The surface that this nanobody covers is made mostly of strands, together with nearby loops and the end of a helix. It belongs to a nuclear transport factor 2 family protein from Enterobacteriaceae, and the sequence here may be a single domain of that protein. Every structure and binding outcome below is computed, and none is measured in an experiment.

Target sequence: MEGALAGVVERYLTMWAGGNSGVVPGLYHPAATLYAPGHCICTGEQDIGAQLSGYRASFADSETQLHHLIVRKDPHEPIRLSLRWSLLTWHDGYGKFGAPTRKPISITGISQLELRDGLIFREYLGIDELAIWSQIVN

Starting nanobody: QVQLVESGGGLVQAGGSLRLSCAASGIILRNQDLAWYRQDPGKQRALVARIQVGMPPIYDDSVKGRFTISRDNAKNTVHLQMNSLKPEDTAVYYCNALSRSRYRFYWGQGTQVTVSS

Modelled complex:
């Protein structure tokens, strides 16, 4: 059980680290829902991949750091994970944040994941996009 | 405390050379990604050169062939050799480091480079 959870966490963080890659196959449940900044609700692996690609295409490949992980296991309930992570990278690509500026970008993410069948079935993603834009324009 | 300190700036005639240095304390630069940025009067900071661990350097098109970024792990420094300087190279130059061990970017205070005609 803990080894399987570590595998999901590792794949999730690796997805953020690879700025030019799309969603890692087999990470999201086919019926998954992503709640992203700006009241974006994405359903299904393809829709989620497109949404996340906008972030990842904007930034160079780097290394994600996990700062805190909380695991909640209740009887008869899905496993829930809460992650606080960061990505220190550069604005090297075209994506959600316009033309590349090559500026250093610090991203802090908070992700709440609900698992089903060892896959992410629901995600609430918190990224401060205004802070990203502030680093780009200042 | 982590501190980056630039030196080697100054006034130079067009066509001349300068060597900028950035000394680090509180972190070991060997495993960090390093860069030089410039800030023109009234403009935002712009990348000049970046050297990442295990990768070839990246240069802005305007300085390719004239500037060389390098690291000296023994001295814990990063350098920018600036040759064939032009008046448009006039700016404040900033050292920048990505520290993966400290989970943050660090900046120096900057050094002025002035290239006269």
């Amino acid at each position: 059980m803990e080894g399987a959870l570590a595998g999901v966490v590792e794949r999730y963080l690796t997805m953020w680290a690879g700025g030019n890659s799309g969603v890692v196959p087999g990470l999201y449940h086919p019926a998954a829902t992503l709640y992203a900044p700006g009241h974006c609700i994405c359903t299904g692996e393809q829709d989620i991949g497109a949404q996340l690609s906008g972030y990842r295409a904007s930034f160079a490949d780097s290394e994600t750091q996990l700062h805190h992980l909380i695991v909640r296991k209740d009887p008869h309930e899905p496993i829930r994970l809460s992650l606080r992570w960061s990505l220190l990278t550069w604005h090297d690509g075209y994506g959600k944040f316009g033309a590349p500026t090559r500026k250093p970008i610090s991203i802090t993410g908070i992700s709440q994941l609900e698992l089903r069948d060892g896959l992410i079935f629901r995600e609430y993603l918190g990224i401060d996009e205004l802070a990203i834009w502030s680093q780009i324009v200042n | 405390q982590v501190q980056l300190v630039e030196s080697g700036g100054g006034l130079v005639q067009a066509g001349g050379s300068l060597r900028l240095s950035c000394a680090a304390s509180g972190i070991i630069l060997r495993n960090q990604d390093l860069a030089w940025y410039r800030q023109d009067p009234g403009k935002q900071r712009a990348l000049v050169a970046r050297i990442q661990v295990g990768m070839p350097p990246i240069y802005d098109d305007s300085v390719k062939g004239r500037f060389t970024i390098s690291r000296d792990n023994a001295k814990n420094t990063v350098h920018l050799q600036m040759n064939s300087l032009k008046p448009e190279d006039t700016a404040v130059y900033y050292c920048n480091a990505l520290s993966r061990s400290r989970y943050r970017f660090y900046w120096g205070q900057g050094t002025q480079v002035t290239v006269s005609s």

Residues are numbered sequentially along each chain, without an antibody numbering scheme. At the start, the target's W90 is surrounded by the binder's D33 in CDR1, R50 and Q52 in CDR2, and L98 in CDR3. The binder's Y103 and F105, also in CDR3, lie against the neighbouring strands, while its framework residues Y37, Q44, L47 and W107 cover the target's R102, K103, P104 and V137. Each variant carries one or two swaps in the binder and is compared with the baseline, the best design up to that point.

Q: Should F105W, in CDR3, be avoided?

A: No, it boosts predicted binding. Phenylalanine rests on the target's L88, P104 and I105. Tryptophan keeps L88 and P104, trades I105 for T89 and W90, and makes a hydrogen bond to S106. The binder's Y103 also gains contacts with the target's E63 and S86. The larger ring probably covers this patch more fully, and its NH offers a hydrogen bond donor that phenylalanine lacks. This variant becomes the baseline.

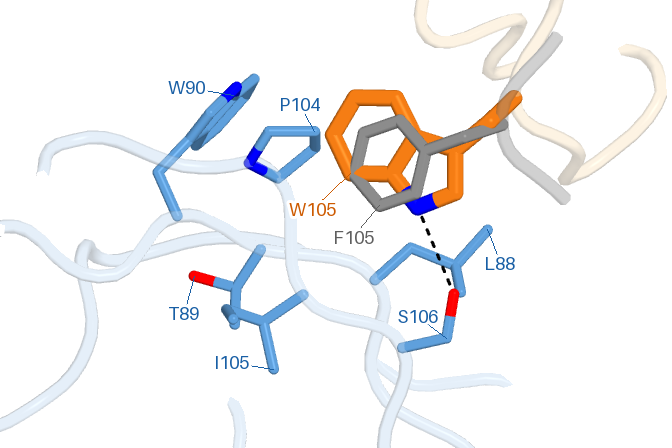
F105W beside the target's L88, W90, P104 and S106, with the old side chain in gray, the new one in orange and target residues in blue. Here and below, any dashes link polar atoms that lie close in one sampled model; only those that persist from model to model count as bonds in the text.

Q: Is pairing Y103R with R104Y, both in CDR3, harmful or helpful to the complex?

A: Very harmful, by prediction, so the baseline stays. The binder's Y103 lies on the target's Q65, S86 and L88 and forms hydrogen bonds to their backbone and that of E63. Arginine keeps contact only with Q65. Binder position 104 just grazes the target's L88 with either side chain. Losing the ring at 103 is the likelier cause, though the swaps are not separated.

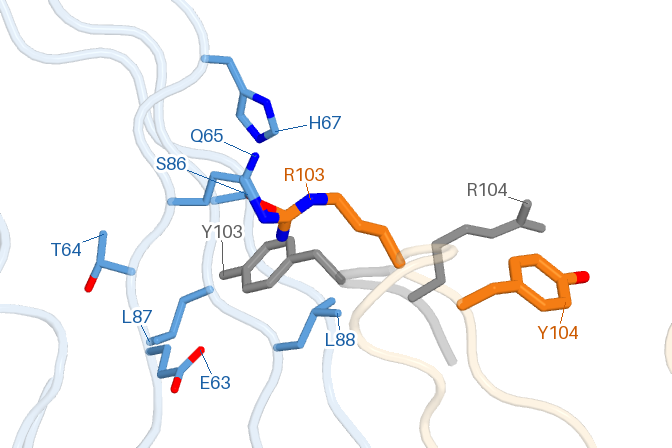
Y103R and R104Y near the target's E63, Q65, S86 and L88.

Q: Does a variant with R50Q and I58L, both in CDR2, bind less or more avidly than the baseline?

A: Far less avidly, according to the prediction, and it is set aside. The binder's R50 lies against the target's W90 and forms a salt bridge with D92, despite the like charge of the target's R102 nearby. The binder's I58 has no steady contact. The variant cannot be placed on the target with confidence, so its contacts are unknown, but a neutral glutamine cannot supply that salt bridge.

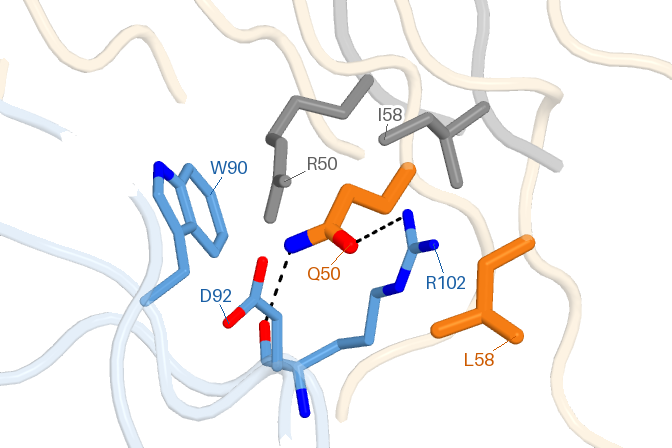
R50Q and I58L, shown with the target's W90, D92 and R102.

Q: Do Q52F in CDR2 and Y103L in CDR3 make the association less stable?

A: Yes, the computed association is much less stable, and neither swap is kept. Phenylalanine brings bulk where glutamine touches the target's W90, while leucine removes the ring and hydroxyl that lie by the target's Q65, S86 and L88. No reliable binding geometry emerges, and either swap could be responsible.

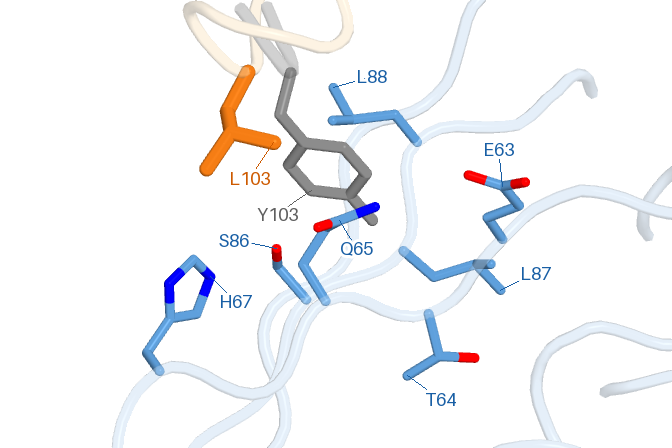
Y103L beside the target's E63, Q65, S86 and L88.

Q: Would one expect W105V, in CDR3, to bind less well than the baseline?

A: Yes, far weaker binding is expected, and tryptophan stays. Valine touches only the target's P104, giving up L88, T89, W90 and the hydrogen bond to S106. The binder's Y103 also loses its hold on E63 and S86, and new contacts elsewhere with the target's T89 and H67 evidently do not compensate. Tryptophan, phenylalanine and valine rank in order of size, which suggests that this patch rewards a broad side chain.

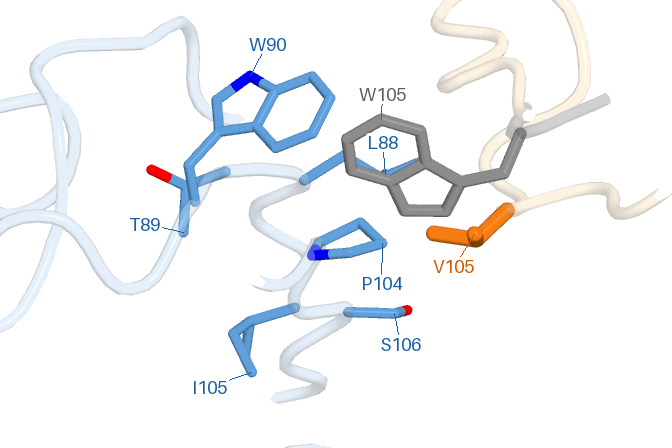
W105V against the target's L88, T89, W90, P104 and S106.

Q: Should the combination of R50K in CDR2 and Y103I in CDR3 be avoided?

A: Yes, predicted binding drops sharply, and the baseline stands. The model finds no trustworthy placement. Lysine keeps the positive charge that pairs with the target's D92 but lacks arginine's flat end group to lay against W90. Isoleucine has no ring to spread over the target's Q65, S86 and L88. The loss cannot be assigned to one swap.

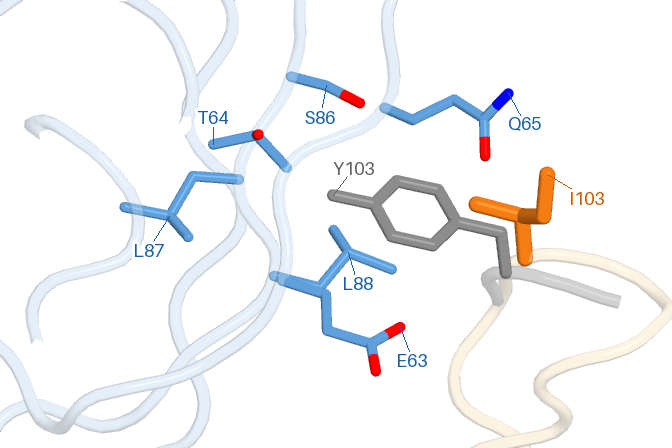
Y103I near the target's Q65, S86 and L88, with the variant laid onto the earlier design's pose.

Q: Is R50K in CDR2, together with R100V in CDR3, harmful or helpful?

A: The prediction is that it is very harmful, so both swaps are dropped. In the baseline, the binder's R100 forms a salt bridge with the target's E63, which valine cannot do. Again the complex is too uncertain to read. Both lysine variants fare badly, hinting that charge alone is insufficient at binder position 50, but each includes a second swap that could explain the result.

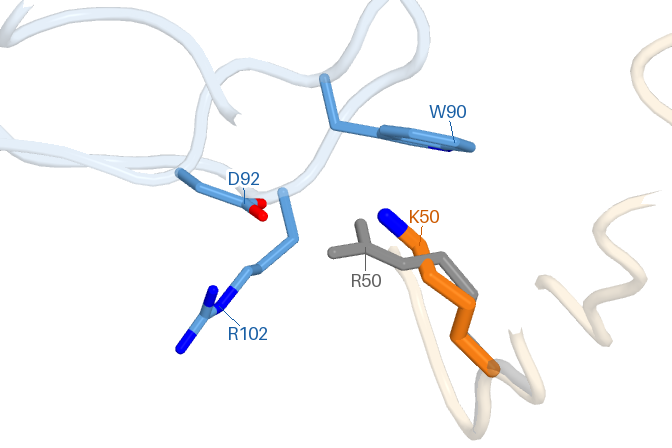
R50K near the target's W90, D92 and R102, with the variant superimposed on the earlier design's pose.

Q: Does L98V, in CDR3, bind less or more avidly than the baseline?

A: About equally avidly in the model, and leucine is retained. Leucine touches the target's L88 and W90, whereas the shorter valine reaches only L88. The binder's Y103 loses its contacts with E63 and S86 but picks up H67, and the binder's R100 gains a hydrogen bond to the backbone of L88. These gains and losses may roughly cancel.

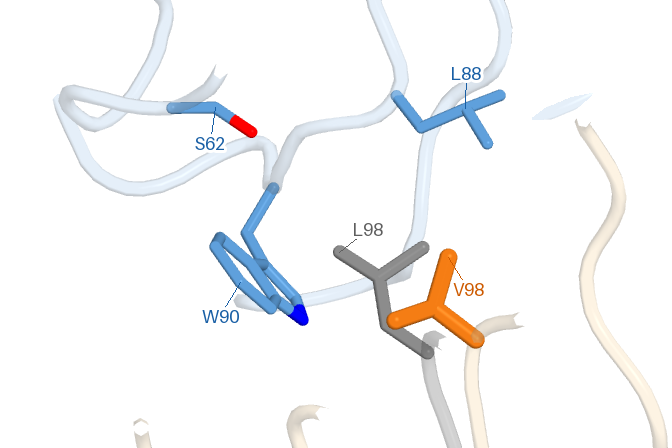
L98V beside the target's S62, L88 and W90.

Q: Do R50L and I58V, both in CDR2, make the association less stable?

A: Yes, much less stable as modelled, and the baseline is unchanged. No dependable arrangement of the two proteins is found. Leucine could in principle touch the target's W90, but it has no charge for D92. Since the binder's I58 makes no steady contact, suspicion falls mainly on position 50.

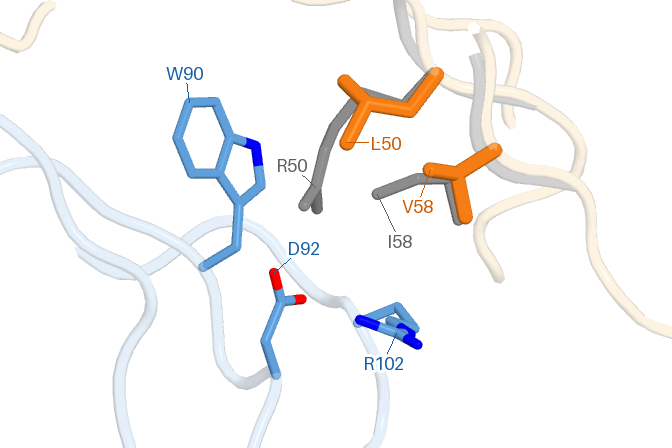
R50L and I58V with the target's W90, D92 and R102, the variant laid onto the earlier design's pose.

Q: Would one expect L98F, in CDR3, to bind less well than the baseline?

A: Yes, weaker binding is expected, and the swap is not kept. Phenylalanine touches the same target residues as leucine, L88 and W90, so the contacts do not explain the loss. Since the smaller valine is tolerated, a rigid ring may simply fit this space poorly.

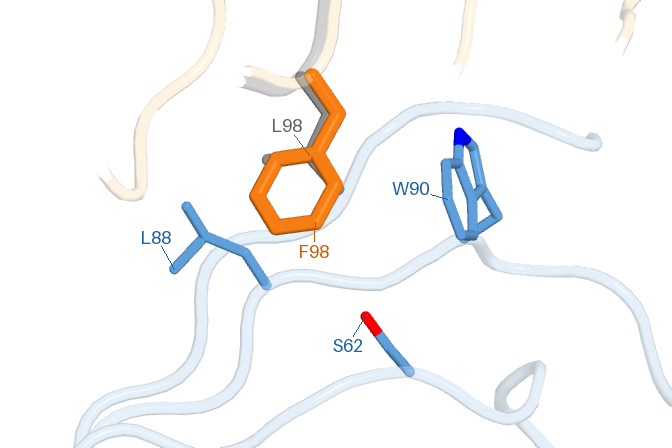
L98F next to the target's S62, L88 and W90.

Q: Should R50L on its own, in CDR2, be avoided?

A: Yes, predicted binding falls steeply, and arginine stays. This single swap is enough to leave the binder without a convincing position on the target, so I58V is not needed to explain the earlier pair. Arginine's combination of a salt bridge to the target's D92 and contact with W90 probably anchors the interface, in keeping with the poor showing of every variant that replaces it.

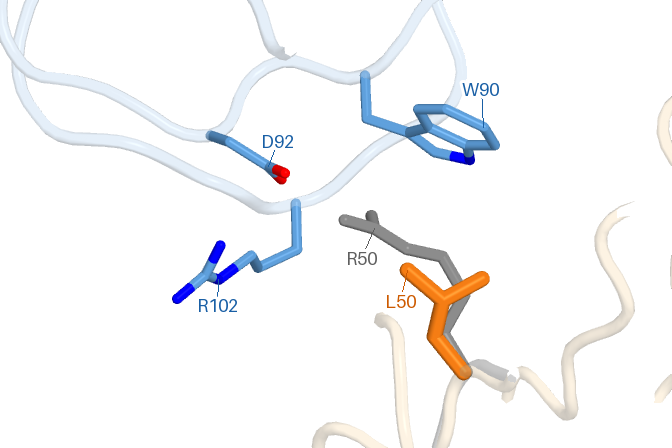
R50L by the target's W90, D92 and R102, with the variant overlaid on the earlier design's pose.

Q: Is Y103G, in CDR3, harmful or helpful to the complex?

A: Harmful, the model predicts, and the baseline holds. Glycine only brushes the target's Q65 and L88, losing tyrosine's packing and hydrogen bonds, although the backbone of the binder's R100 gains a hydrogen bond to Q65. The ring appears to contribute. Yet the loss is milder than in the pairs with arginine, leucine or isoleucine here, so their companion swaps, or an ill-fitting side chain, probably cost something too.

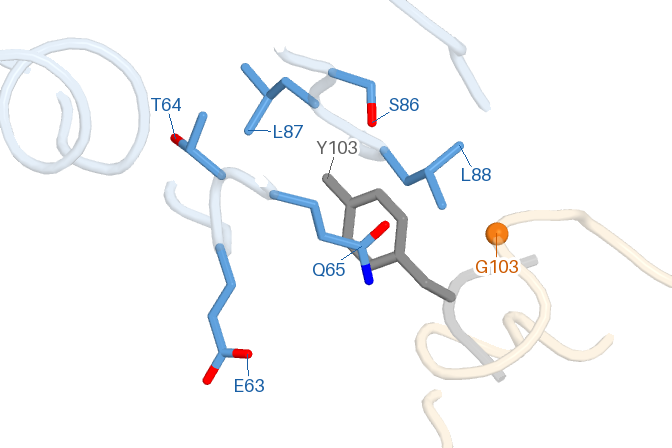
Y103G beside the target's E63, Q65, S86 and L88.

Q: Does D33L, in CDR1, bind less or more avidly than the baseline?

A: Far less avidly, by prediction, so aspartate remains. Both side chains touch the target's W90. The binder's Q52 loses its own contact with W90, while its Q44 gains a hydrogen bond to the backbone of the target's N138. These shifts hardly explain so large a loss. Aspartate may help organise the binder's side chains around W90, but that is conjecture.

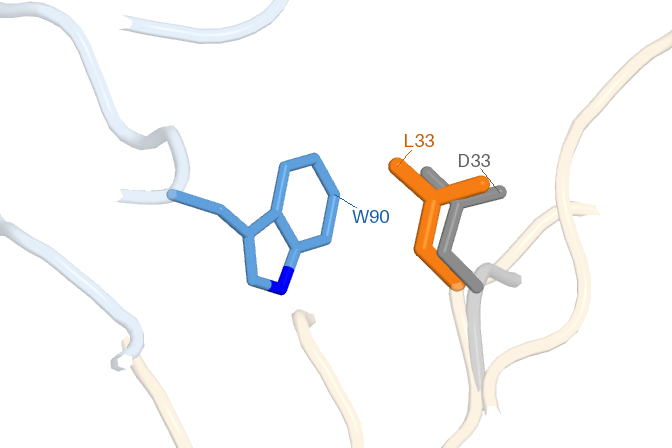
D33L against the target's W90.

Q: Do L98M and Y103F, both in CDR3, make the association less stable?

A: No, the predicted association becomes more stable, and this variant is the new baseline. Methionine keeps leucine's contacts with the target's L88 and W90. Phenylalanine gives up tyrosine's hydrogen bonds but lies across more of the target: E63, T64, Q65, S86, L87 and L88. The binder's W105 also gains a hydrogen bond to the backbone of the target's I105. The ring at 103 thus seems to matter more than the hydroxyl, and flexible methionine may adapt well to its space, but neither swap can claim the gain alone.

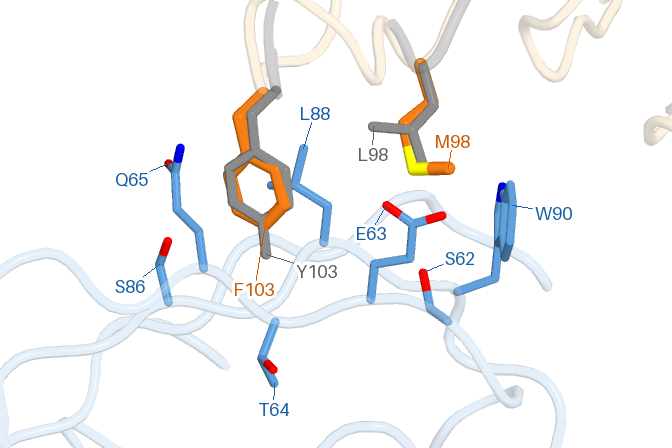
L98M and Y103F among the target's E63, T64, Q65, S86, L88 and W90.

Q: Would one expect Q52R, in CDR2, to bind less well than the baseline?

A: No, better binding is expected, and arginine is carried into the baseline. It preserves glutamine's contact with the target's W90 and adds a hydrogen bond to the backbone of D61. Its greater length probably lets it reach that loop while still resting on the ring.

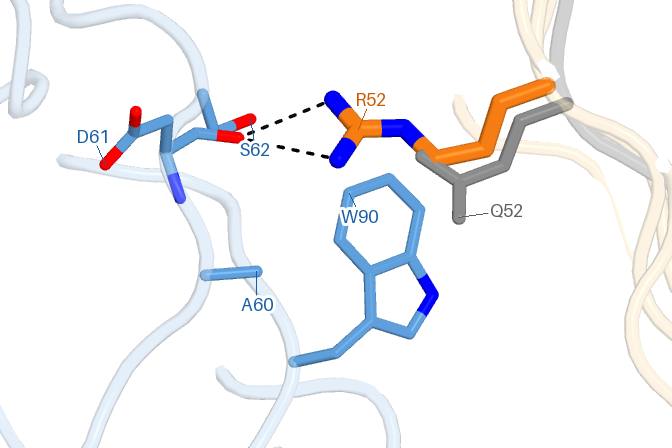
Q52R near the target's A60, D61, S62 and W90.

Q: Should M55K, in CDR2, be avoided?

A: Not necessarily, since it is predicted to be about neutral, though it is not adopted. Neither side chain makes steady contact with the target, which probably explains the indifference. The binder's R50 is no longer close to the target's like-charged R102, but this brings no evident benefit.

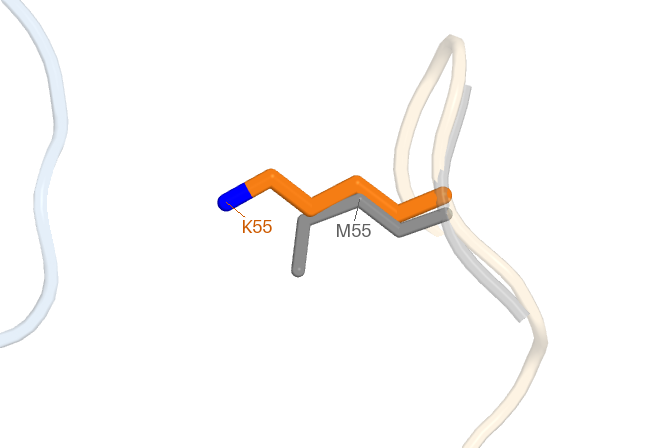
M55K, with no target residue close enough to be drawn.

Q: Is R52L with I58L, both in CDR2, harmful or helpful?

A: Harmful in the computed complex, so the baseline is kept. Leucine at binder position 52 still touches the target's W90 but cannot make the hydrogen bond to D61. Leucine at 58 gains a contact with the target's R102. The lost hydrogen bond is a plausible cause, consistent with the gain from Q52R, although the two swaps are not separated.

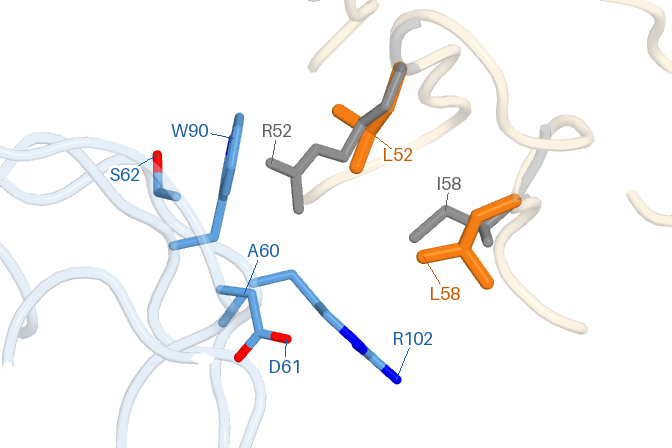
R52L and I58L with the target's D61, W90 and R102.

The best design overall carries Q52R, L98M, Y103F and F105W. It is predicted to bind far better than the starting nanobody, and its interface is modelled with confidence.

Final nanobody: QVQLVESGGGLVQAGGSLRLSCAASGIILRNQDLAWYRQDPGKQRALVARIRVGMPPIYDDSVKGRFTISRDNAKNTVHLQMNSLKPEDTAVYYCNAMSRSRFRWYWGQGTQVTVSS

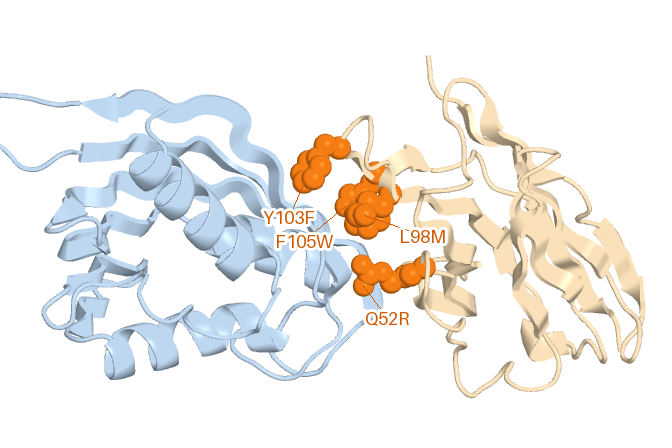
The whole final complex, with the target in pale blue, the binder in pale orange and the side chains that differ from the start as orange spheres.

The predictions favor a binder that surrounds the target's W90 and covers the strands beside it with aromatic rings. They favor tryptophan at binder position 105, spanning the target's L88, T89, W90 and P104 and bonding to S106. At 103 they favor a ring lying over the target's E63 to Q65 and S86 to L88, with phenylalanine doing best when accompanied by methionine at 98. Position 98 suits a non-aromatic hydrophobic side chain against the target's L88.

Around W90, the favored binder residues are charged: R50 pairing with the target's D92, R52 reaching the backbone of D61, and D33. The binder's R100 keeps a salt bridge with the target's E63, though its worth is never tested alone, and the framework contacts are never varied. Positions 55 and 58 offer no demonstrated gain. The predictions argue against replacing R50, putting leucine at 33, shrinking the side chain at 105, removing the ring at 103 or adding phenylalanine at 98.